Interviewer: The target is a pyrin domain-containing protein: MGTTLKACLLSILEDLIEEELVKFKFQLTNIDLAEGYNHVPRGTLQQANAVKLADLLIQYYGEEYSNTVTQQVLKAINQRSLAEKLCHRSLGHLHHISEFQFQSW

The starting binder is a nanobody: QVQLVESGGGVVQPGRSLRLSCAASGSLSGITHIGWYRQAPGKQRELVASIRLSLGDPNYADSVKGRFTISRDNSKNTMYLQMNSLKPEDTAVYYCYAAERYPDYYYGSSHYYYWGQGTQVTVSS

In silico complex, binder last:
């Protein structure tokens, strides 16, 4: 699996249900960004699915900073445990989020 | 294919409590989230509480945070919504749900939802 950081971001974003994705997009326009970066315009985010959102994050923030931005937003929408899993993936040991989806009720 | 059955709805006075139950049967393979939605007459359906099964953390709508608690009993494949300090604004049909991850992109959605039939909660004097 030649997994890129973009593929890792996509895996996380595809795991969000619609209500979580809506909150993610909202907070993405509100977080504090490092000097030299701009927020993705709200109009651009409005109809973005997970694929487009992963593309936009890389386009606006680059591979390294998009990981930090994604972690910030996930924490802001109370997905701290998911943000922590993304952090481990950024250290070069990538695991698909689907490996944690199957369990008993 | 998951089948969900809610119970526990009713009519209560403001300030009182109810506990809703949702029993699941069928395969849980591919299910990522479980929880509760509600829909009042003439309003959009809204998420009330959810659990991401892989991590177990509950999440709540701001309007119910601190008053409602979602929990589950894995031995019975049953989840619960404890609703305390009920307000007239909580009046709605409550649905339990389970969200299954699609393996591929489908019409802008990454999940397919299974729904219970709904149980009415009415909070009025």
């Amino acid at each position: 699996m030649g997994t890129t950081l973009k593929a890792c971001l996509l895996s996380i974003l595809e795991d969000l249900i619609e209500e979580e994705l809506v909150k993610f997009k909202f907070q993405l326009t509100n977080i504090d960004l490092a000097e030299g970066y701009n927020h993705v315009p709200r109009g651009t985010l409005q109809q973005a699915n997970a694929v487009k959102l992963a593309d936009l994050l890389i386009q606006y923030y680059g591979e390294e900073y998009s990981n930090t931005v994604t972690q910030q937003v996930l924490k802001a929408i109370n997905q701290r445990s998911l943000a922590e899993k993304l952090c481990h993936r950024s250290l070069g040991h990538l695991h698909h989020i689907s490996e944690f989806q199957f369990q008993s009720w | 294919q998951v089948q969900l059955v809610e119970s526990g709805g009713g009519v209560v006075q403001p300030g009182r409590s109810l506990r809703l139950s949702c029993a699941a049967s069928g395969s849980l393979s591919g299910i990522t989230h479980i929880g509760w939605y509600r829909q009042a007459p003439g309003k959009q359906r809204e998420l009330v509480a959810s659990i991401r099964l892989s991590l177990g953390d509950p999440n709540y709508a701001d309007s119910v945070k601190g008053r409602f608690t979602i929990s589950r009993d894995n031995s019975k494949n049953t989840m619960y919504l404890q609703m305390n300090s009920l307000k007239p604004e909580d009046t709605a049909v409550y649905y339990c749900y389970a969200a299954e991850r699609y393996p591929d992109y489908y019409y802008g959605s990454s999940h397919y939802y299974y729904w219970g039939q709904g149980t009415q909660v009415t909070v009025s004097s």

Where do they meet?

Designer: All structures and outcomes here are computed, with each mutation's effect inferred from a predicted interface rather than measured. Numbering runs sequentially along each chain, without an antibody scheme.

The binder's His33, Arg52 and Arg101 face an acidic stretch that includes target Glu14, Asp15 and Glu20. Its CDR2 loop reaches target Ser81 and Leu82, while CDR1 and nearby framework residues surround the target's terminal Trp105.

Interviewer: The first step is Arg52Lys in CDR2. The arginine forms salt bridges with target Asp15 and Glu20, and hydrogen bonds with Gln79 and the Asp15 backbone. Suppose I claim the variant binds better. Do you agree?

Designer: I disagree; it is predicted to bind far worse, with no reliable pose. Lysine keeps the charge but probably cannot bridge several partners as arginine's broad guanidinium group does.

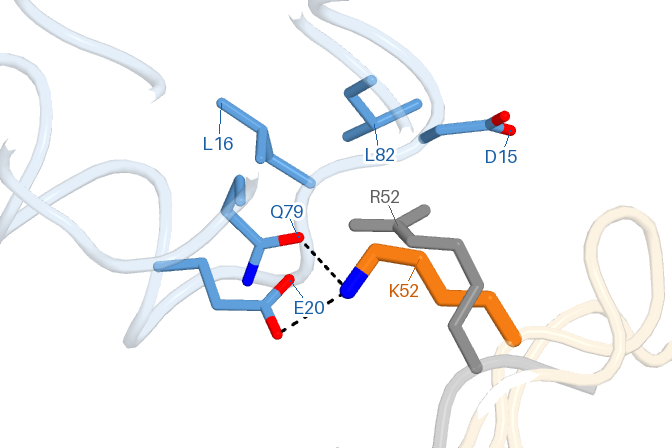
Arg52Lys near target Asp15, Glu20 and Gln79, with the old side chain gray, the new one orange and target residues blue. Here and below, any dashes link polar atoms that lie close in one sampled model; the description keeps to bonds found in a majority of the models.

Interviewer: Take Thr32Arg, Asp57Asn and Arg101Gln. Thr32 grazes target Asp15, Asp57 hydrogen-bonds to target Ser81, and Arg101 forms salt bridges with target Glu14 and Asp15. Does the variant match, exceed or fall short of the start?

Designer: Its predicted binding falls far short, and its placement is uncertain. Losing the salt bridges may matter, but the mutations cannot be separated.

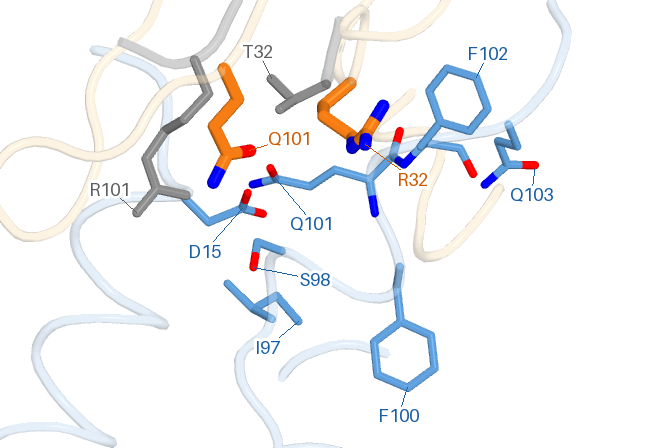
Arg101Gln and Thr32Arg, overlaid on the earlier pose, with target Asp15, Phe100 and Phe102.

Interviewer: Thr32Asp and Arg101Ile revisit two of those positions, alongside Leu55Val, where the leucine rests against target Ser81 and Leu82. Is this a worse binder?

Designer: Yes, it is predicted to be worse, with no dependable pose. Adding an acid and removing a base plausibly suits this acidic surface poorly.

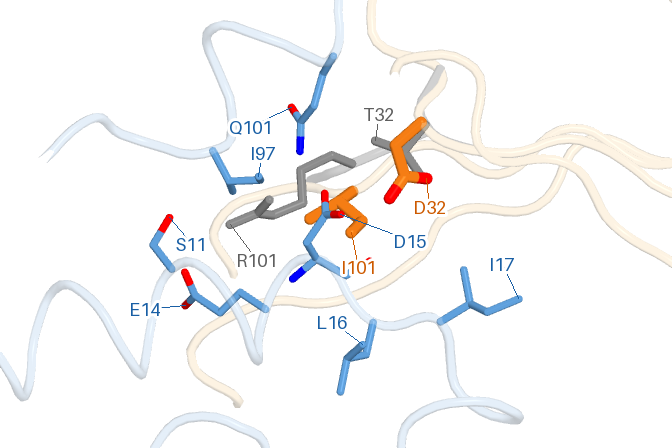
Arg101Ile and Thr32Asp, overlaid on the earlier pose, near target Glu14 and Asp15.

Interviewer: In CDR1, Leu28 lies against target Ser104 and Trp105. How would Leu28Ile change the interaction?

Designer: It is predicted to strengthen it, and the variant becomes the running best. Ile28 keeps both contacts and adds target Phe102. Binder Val2 and Ile31 now touch target Trp105, and the binder's Gly26 backbone hydrogen-bonds to it. Branching closer to the backbone may help the loop fit around the target's tail.

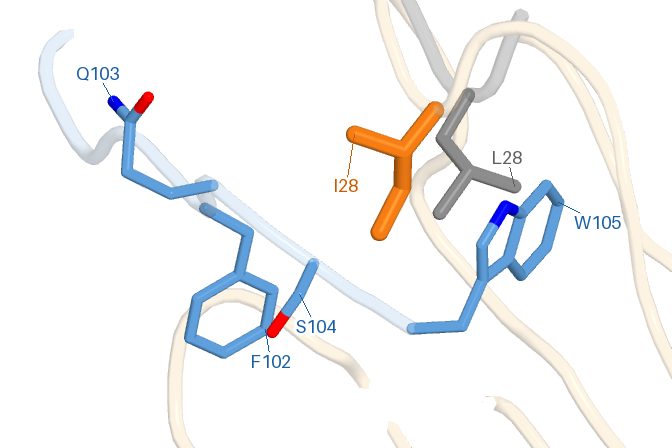
Leu28Ile beside target Phe102, Ser104 and Trp105.

Interviewer: In CDR3, Ser110 hydrogen-bonds to the backbone of target Leu16. Briefly, what is the expected effect of Ser110Asn?

Designer: It is expected to enhance binding, and it is carried forward. Asn110 bonds to the backbones of target Leu13 and Leu16 and leans on Glu14. The longer amide side chain probably reaches groups that serine cannot.

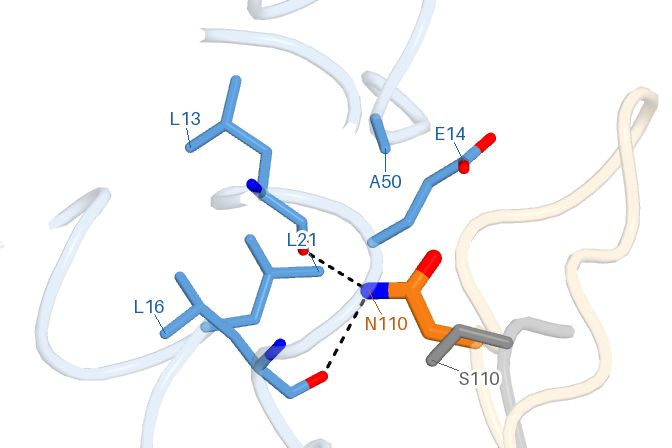
Ser110Asn with target Leu13, Glu14 and Leu16.

Interviewer: Its neighbour Ser109 has no lasting target contact. Does binding get better or worse with Ser109Trp?

Designer: Much worse, according to the prediction. No convincing pose emerges, so contacts cannot explain it, though the loop as it stands may not accommodate a large ring.

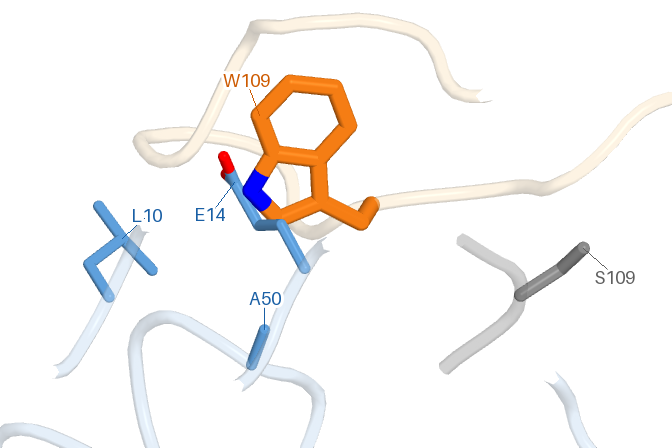
Ser109Trp, overlaid on the earlier pose, near target Leu10, Glu14 and Ala50.

Interviewer: Consider Gly30Met, Ala98Phe, Arg101Thr and Pro103Lys. Gly30 has no stable contact, Ala98 touches target Trp105, Arg101 pairs with target Glu14, and Pro103 rests on that same glutamate. I claim this beats the running best. Agreed?

Designer: No, predicted binding is far weaker, and the pose is unresolved. Crowding target Trp105 or disturbing the contacts with Glu14 could each contribute.

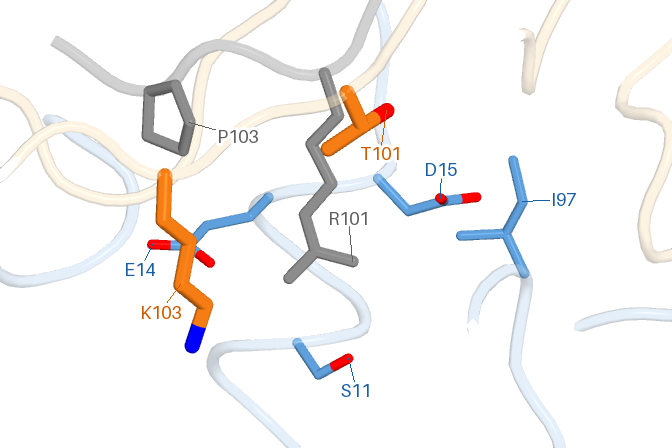
Arg101Thr and Pro103Lys, overlaid on the earlier pose, near target Glu14 and Asp15.

Interviewer: Binder Arg52 still links target Asp15, Glu20 and Gln79. Does Arg52Trp retain, exceed or fall short of the running best's binding?

Designer: It falls far short in the prediction, without a trustworthy pose. Since lysine also fares badly, the site seems to need both arginine's charge and its geometry.

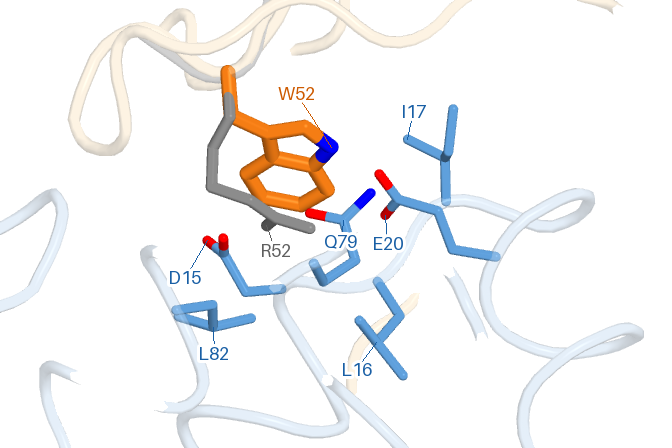
Arg52Trp, overlaid on the earlier pose, among target Asp15, Glu20 and Gln79.

Interviewer: This step combines Tyr107Ser, Gly108Leu and Ser109Trp in CDR3. Gly108 brushes target Asn49, and the other two have no steady partners. Is the binder worse afterwards?

Designer: No, it is predicted to bind better, and all three mutations stay. Leu108 lies across target Gln47, Ala48 and Asn49, Trp109 covers target Glu18, Leu21 and Val22, and Ser107 just reaches target Asn49. Tryptophan alone is unfavorable here, so its new neighbours probably let it reach this partly hydrophobic patch. Binder Tyr113 also gains packing and a hydrogen bond with target Glu18.

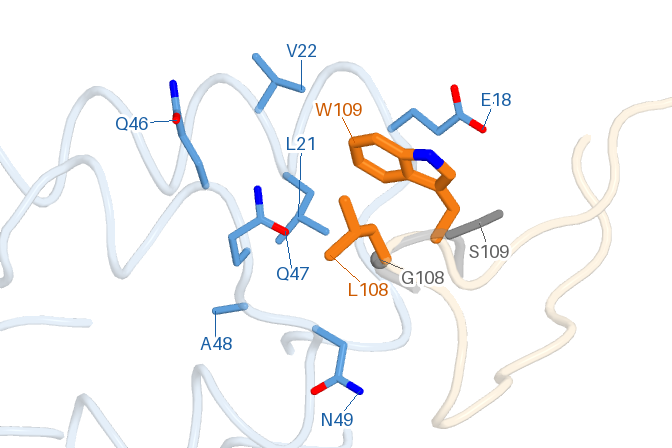
Gly108Leu and Ser109Trp with target Glu18, Leu21, Val22 and Gln47 through Asn49.

Interviewer: How would Ile28Leu, Asn59Leu, Tyr97Trp and Arg101Asn change the interaction? Ile28 contacts target Gln103 through Trp105, Asn59 skims target Ile77 through Gln79, Tyr97 grazes target Ile17, and Arg101 pairs with target Glu14 and Asp15.

Designer: They are predicted to weaken it greatly, leaving no clear pose. Reversing a favorable mutation and removing salt bridges are both plausible causes.

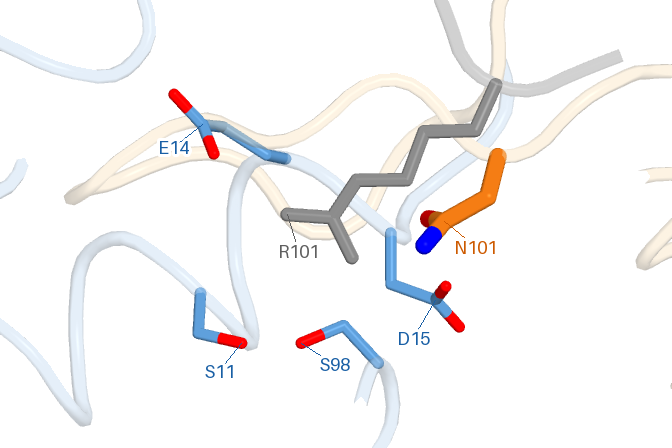
Arg101Asn, overlaid on the earlier pose, near target Ser11, Glu14 and Asp15.

Interviewer: What is the expected effect of Arg101Asn with Ile34Met and Leu55Thr instead? Ile34 touches target Trp105, and Leu55 sits against target Ser81, Leu82, Lys85 and Ile97.

Designer: They are expected to diminish binding sharply. The new contacts are uncertain, and with three parts of the interface altered, no single mutation takes the blame.

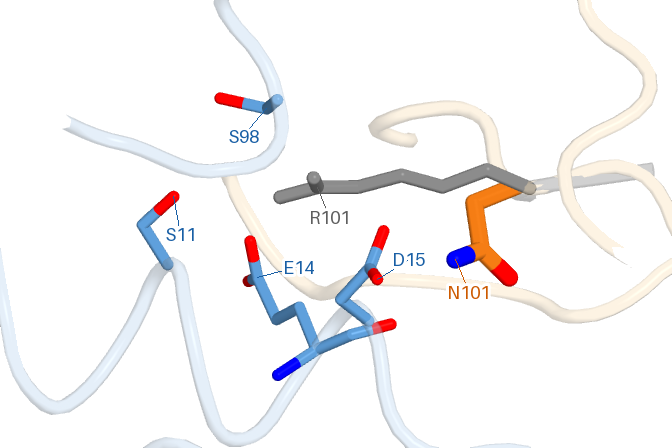
Arg101Asn in this variant, overlaid on the earlier pose, beside target Glu14 and Asp15.

Interviewer: Now take Asp57Glu, Tyr97Ser, Leu108Asp and Tyr113Trp. The old residues meet target Ser81, Ile17 (lightly), Gln47 through Asn49, and Glu18, respectively. Better or worse?

Designer: Far worse, as modelled. Glu57 keeps the bond to target Ser81, but Ser97 has no steady partner, Asp108 only skims the leucine's patch, and Trp113 shifts to target Ile17. Binder His33 also loses target Glu20, and binder Leu47 loses target Glu19. These losses apparently outweigh some new packing by binder His33 and Arg52.

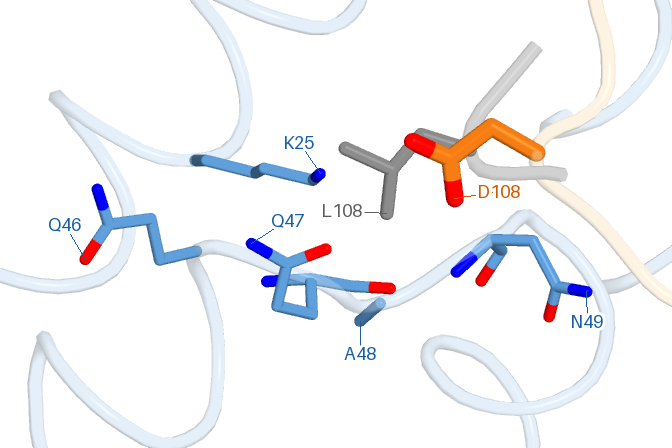
Leu108Asp beside target Gln47, Ala48 and Asn49.

Interviewer: Ile28Asn, Asp57Leu and Asn110Ser replace residues touching the target's tail, Ser81 and Glu14, respectively. My claim is that they improve on the running best. Do you agree?

Designer: I disagree; computed binding is much poorer, with no settled pose. The variant gives up a hydrophobic side chain, a hydrogen-bonding acid and an earlier gain, any of which could matter.

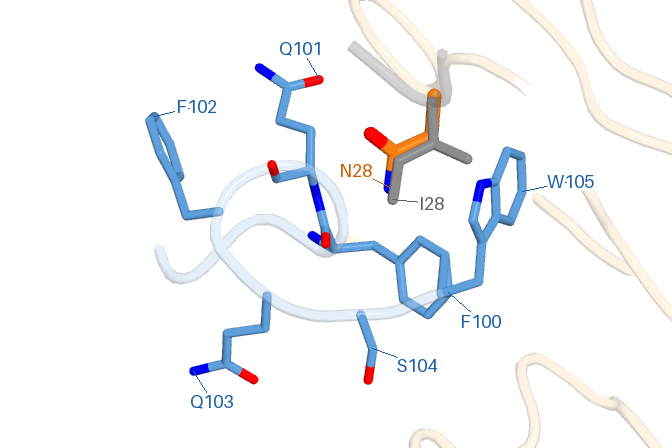
Ile28Asn near target Phe102 through Trp105.

Interviewer: Binder Tyr112 makes no consistent target contact. Does Tyr112Glu match, exceed or fall short of the running best?

Designer: It is predicted to fall far short. Glu112 has no consistent contact either, but binder His33 loses its packing against target Glu20, and binder Arg72 loses a hydrogen bond to the backbone of target Trp105. The effect looks indirect, perhaps through loop shape or added negative charge.

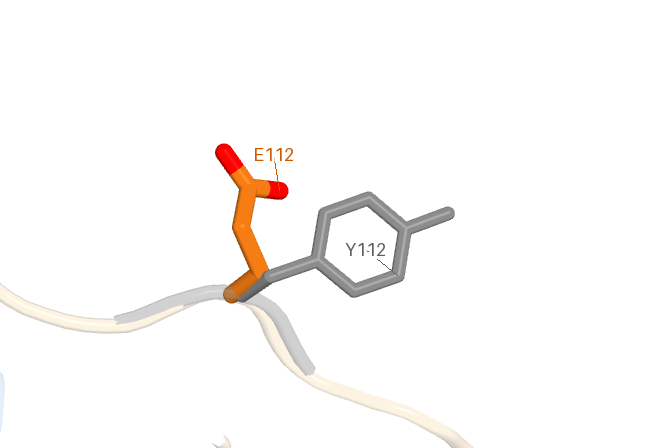
Tyr112Glu, with no target residue close enough to draw.

Interviewer: Binder Pro103 rests on target Glu14. Is the binder worse after Pro103Glu?

Designer: Yes, far worse in the prediction, and it cannot be placed reliably. Proline may brace CDR3, whereas glutamate could loosen it and repel the target's acids.

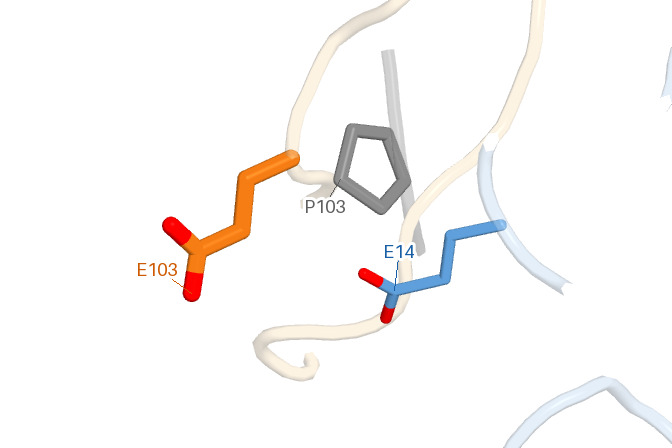
Pro103Glu, overlaid on the earlier pose, beside target Glu14.

Interviewer: Binder Asn110 also lies against target Glu14. How would Asn110Lys change the interaction?

Designer: It is expected to weaken it greatly, and no credible pose appears. A complementary charge seems insufficient; lysine may be too long for a spot that accepts serine and favors asparagine.

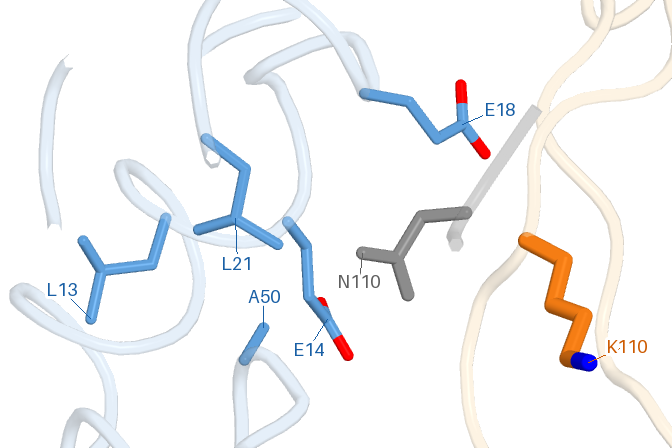
Asn110Lys near target Leu13, Glu14 and Glu18.

Interviewer: What should I expect from Ile34Val, Leu55Ser, Asn59Asp and Arg101Ser? The old residues meet the target at Trp105, the Leu82 patch, Ile77 through Gln79 (faintly), and the Glu14 and Asp15 pair, respectively.

Designer: Expect a large drop in predicted binding, with the pose in doubt. Reduced hydrophobic packing and lost salt bridges are likely contributors, though neither is isolated.

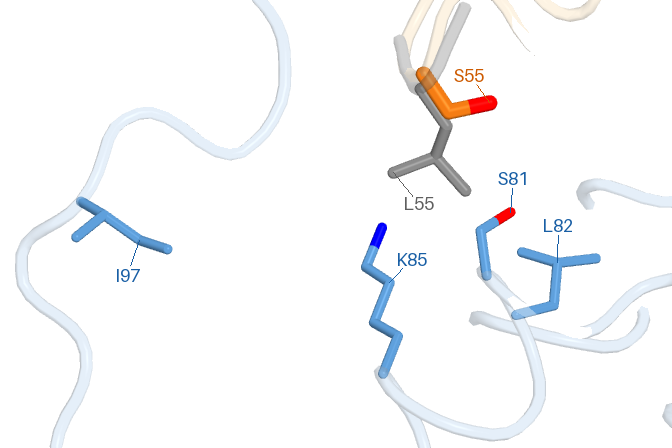
Leu55Ser with target Ser81, Leu82, Lys85 and Ile97.

Interviewer: Gly30Ser, Gly56Asn, Tyr102Arg and Tyr106Ser span all three CDRs, at positions without steady target contacts. Does binding get worse or better?

Designer: Better, the prediction suggests, and all four are kept. None of the new residues holds a steady contact either. Elsewhere, binder Arg52 gains packing with target Leu82 and binder Arg72 bonds to the backbone of target Ser104, while binder Asn74 leaves target Trp105. Loop shape or added positive charge may help, but the contacts do not single out a cause.

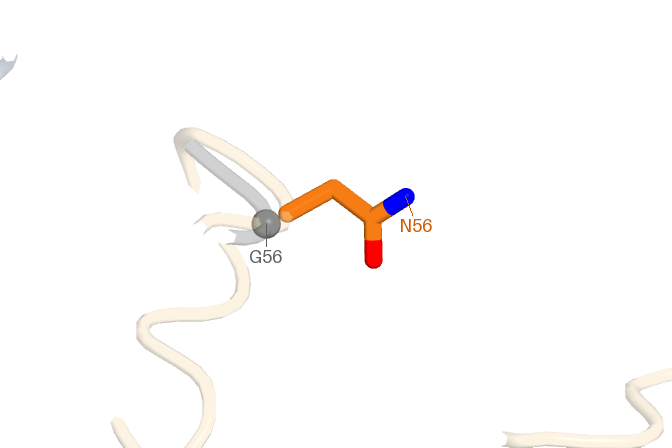
Gly56Asn, with no target residue near enough to draw.

Interviewer: Which design is best overall?

Designer: That one, with predicted binding far better than the start's. It carries Leu28Ile, Gly30Ser, Gly56Asn, Tyr102Arg, Tyr106Ser, Tyr107Ser, Gly108Leu, Ser109Trp and Ser110Asn: QVQLVESGGGVVQPGRSLRLSCAASGSISSITHIGWYRQAPGKQRELVASIRLSLNDPNYADSVKGRFTISRDNSKNTMYLQMNSLKPEDTAVYYCYAAERRPDYSSLWNHYYYWGQGTQVTVSS

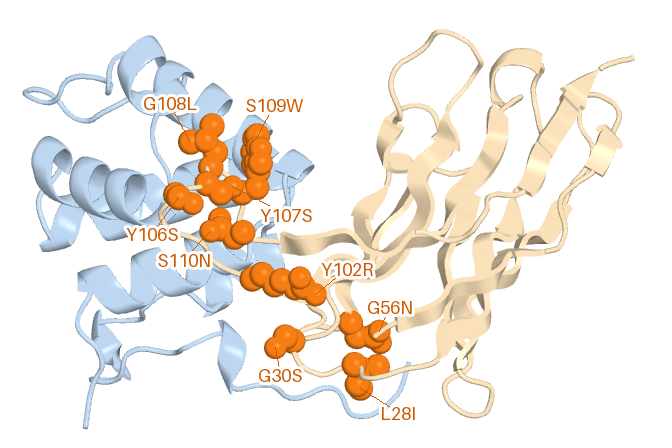
The whole final complex, with the target pale blue, the binder pale orange and side chains that differ from the start as orange spheres.

Interviewer: What does this target want from a binder?

Designer: At the target's acidic stretch, the predictions favor arginine at binder position 52, asparagine at 110 and proline at 103, each supported by single mutations. Binder Arg101 looks valuable too, although it only ever changes alongside other residues.

They also favor hydrophobic packing, with binder Ile28 against the target's aromatic tail. On evidence from combined mutations, they favor Ile34 beside target Trp105, Leu55 against target Leu82, and Ser107, Leu108 and Trp109 as a unit near target Leu21, Val22 and Asn49.

They disfavor lysine at binder positions 52 and 110, tryptophan at 52 or on its own at 109, and new acids at 103 and 112, even though 112 makes no steady contact with the target.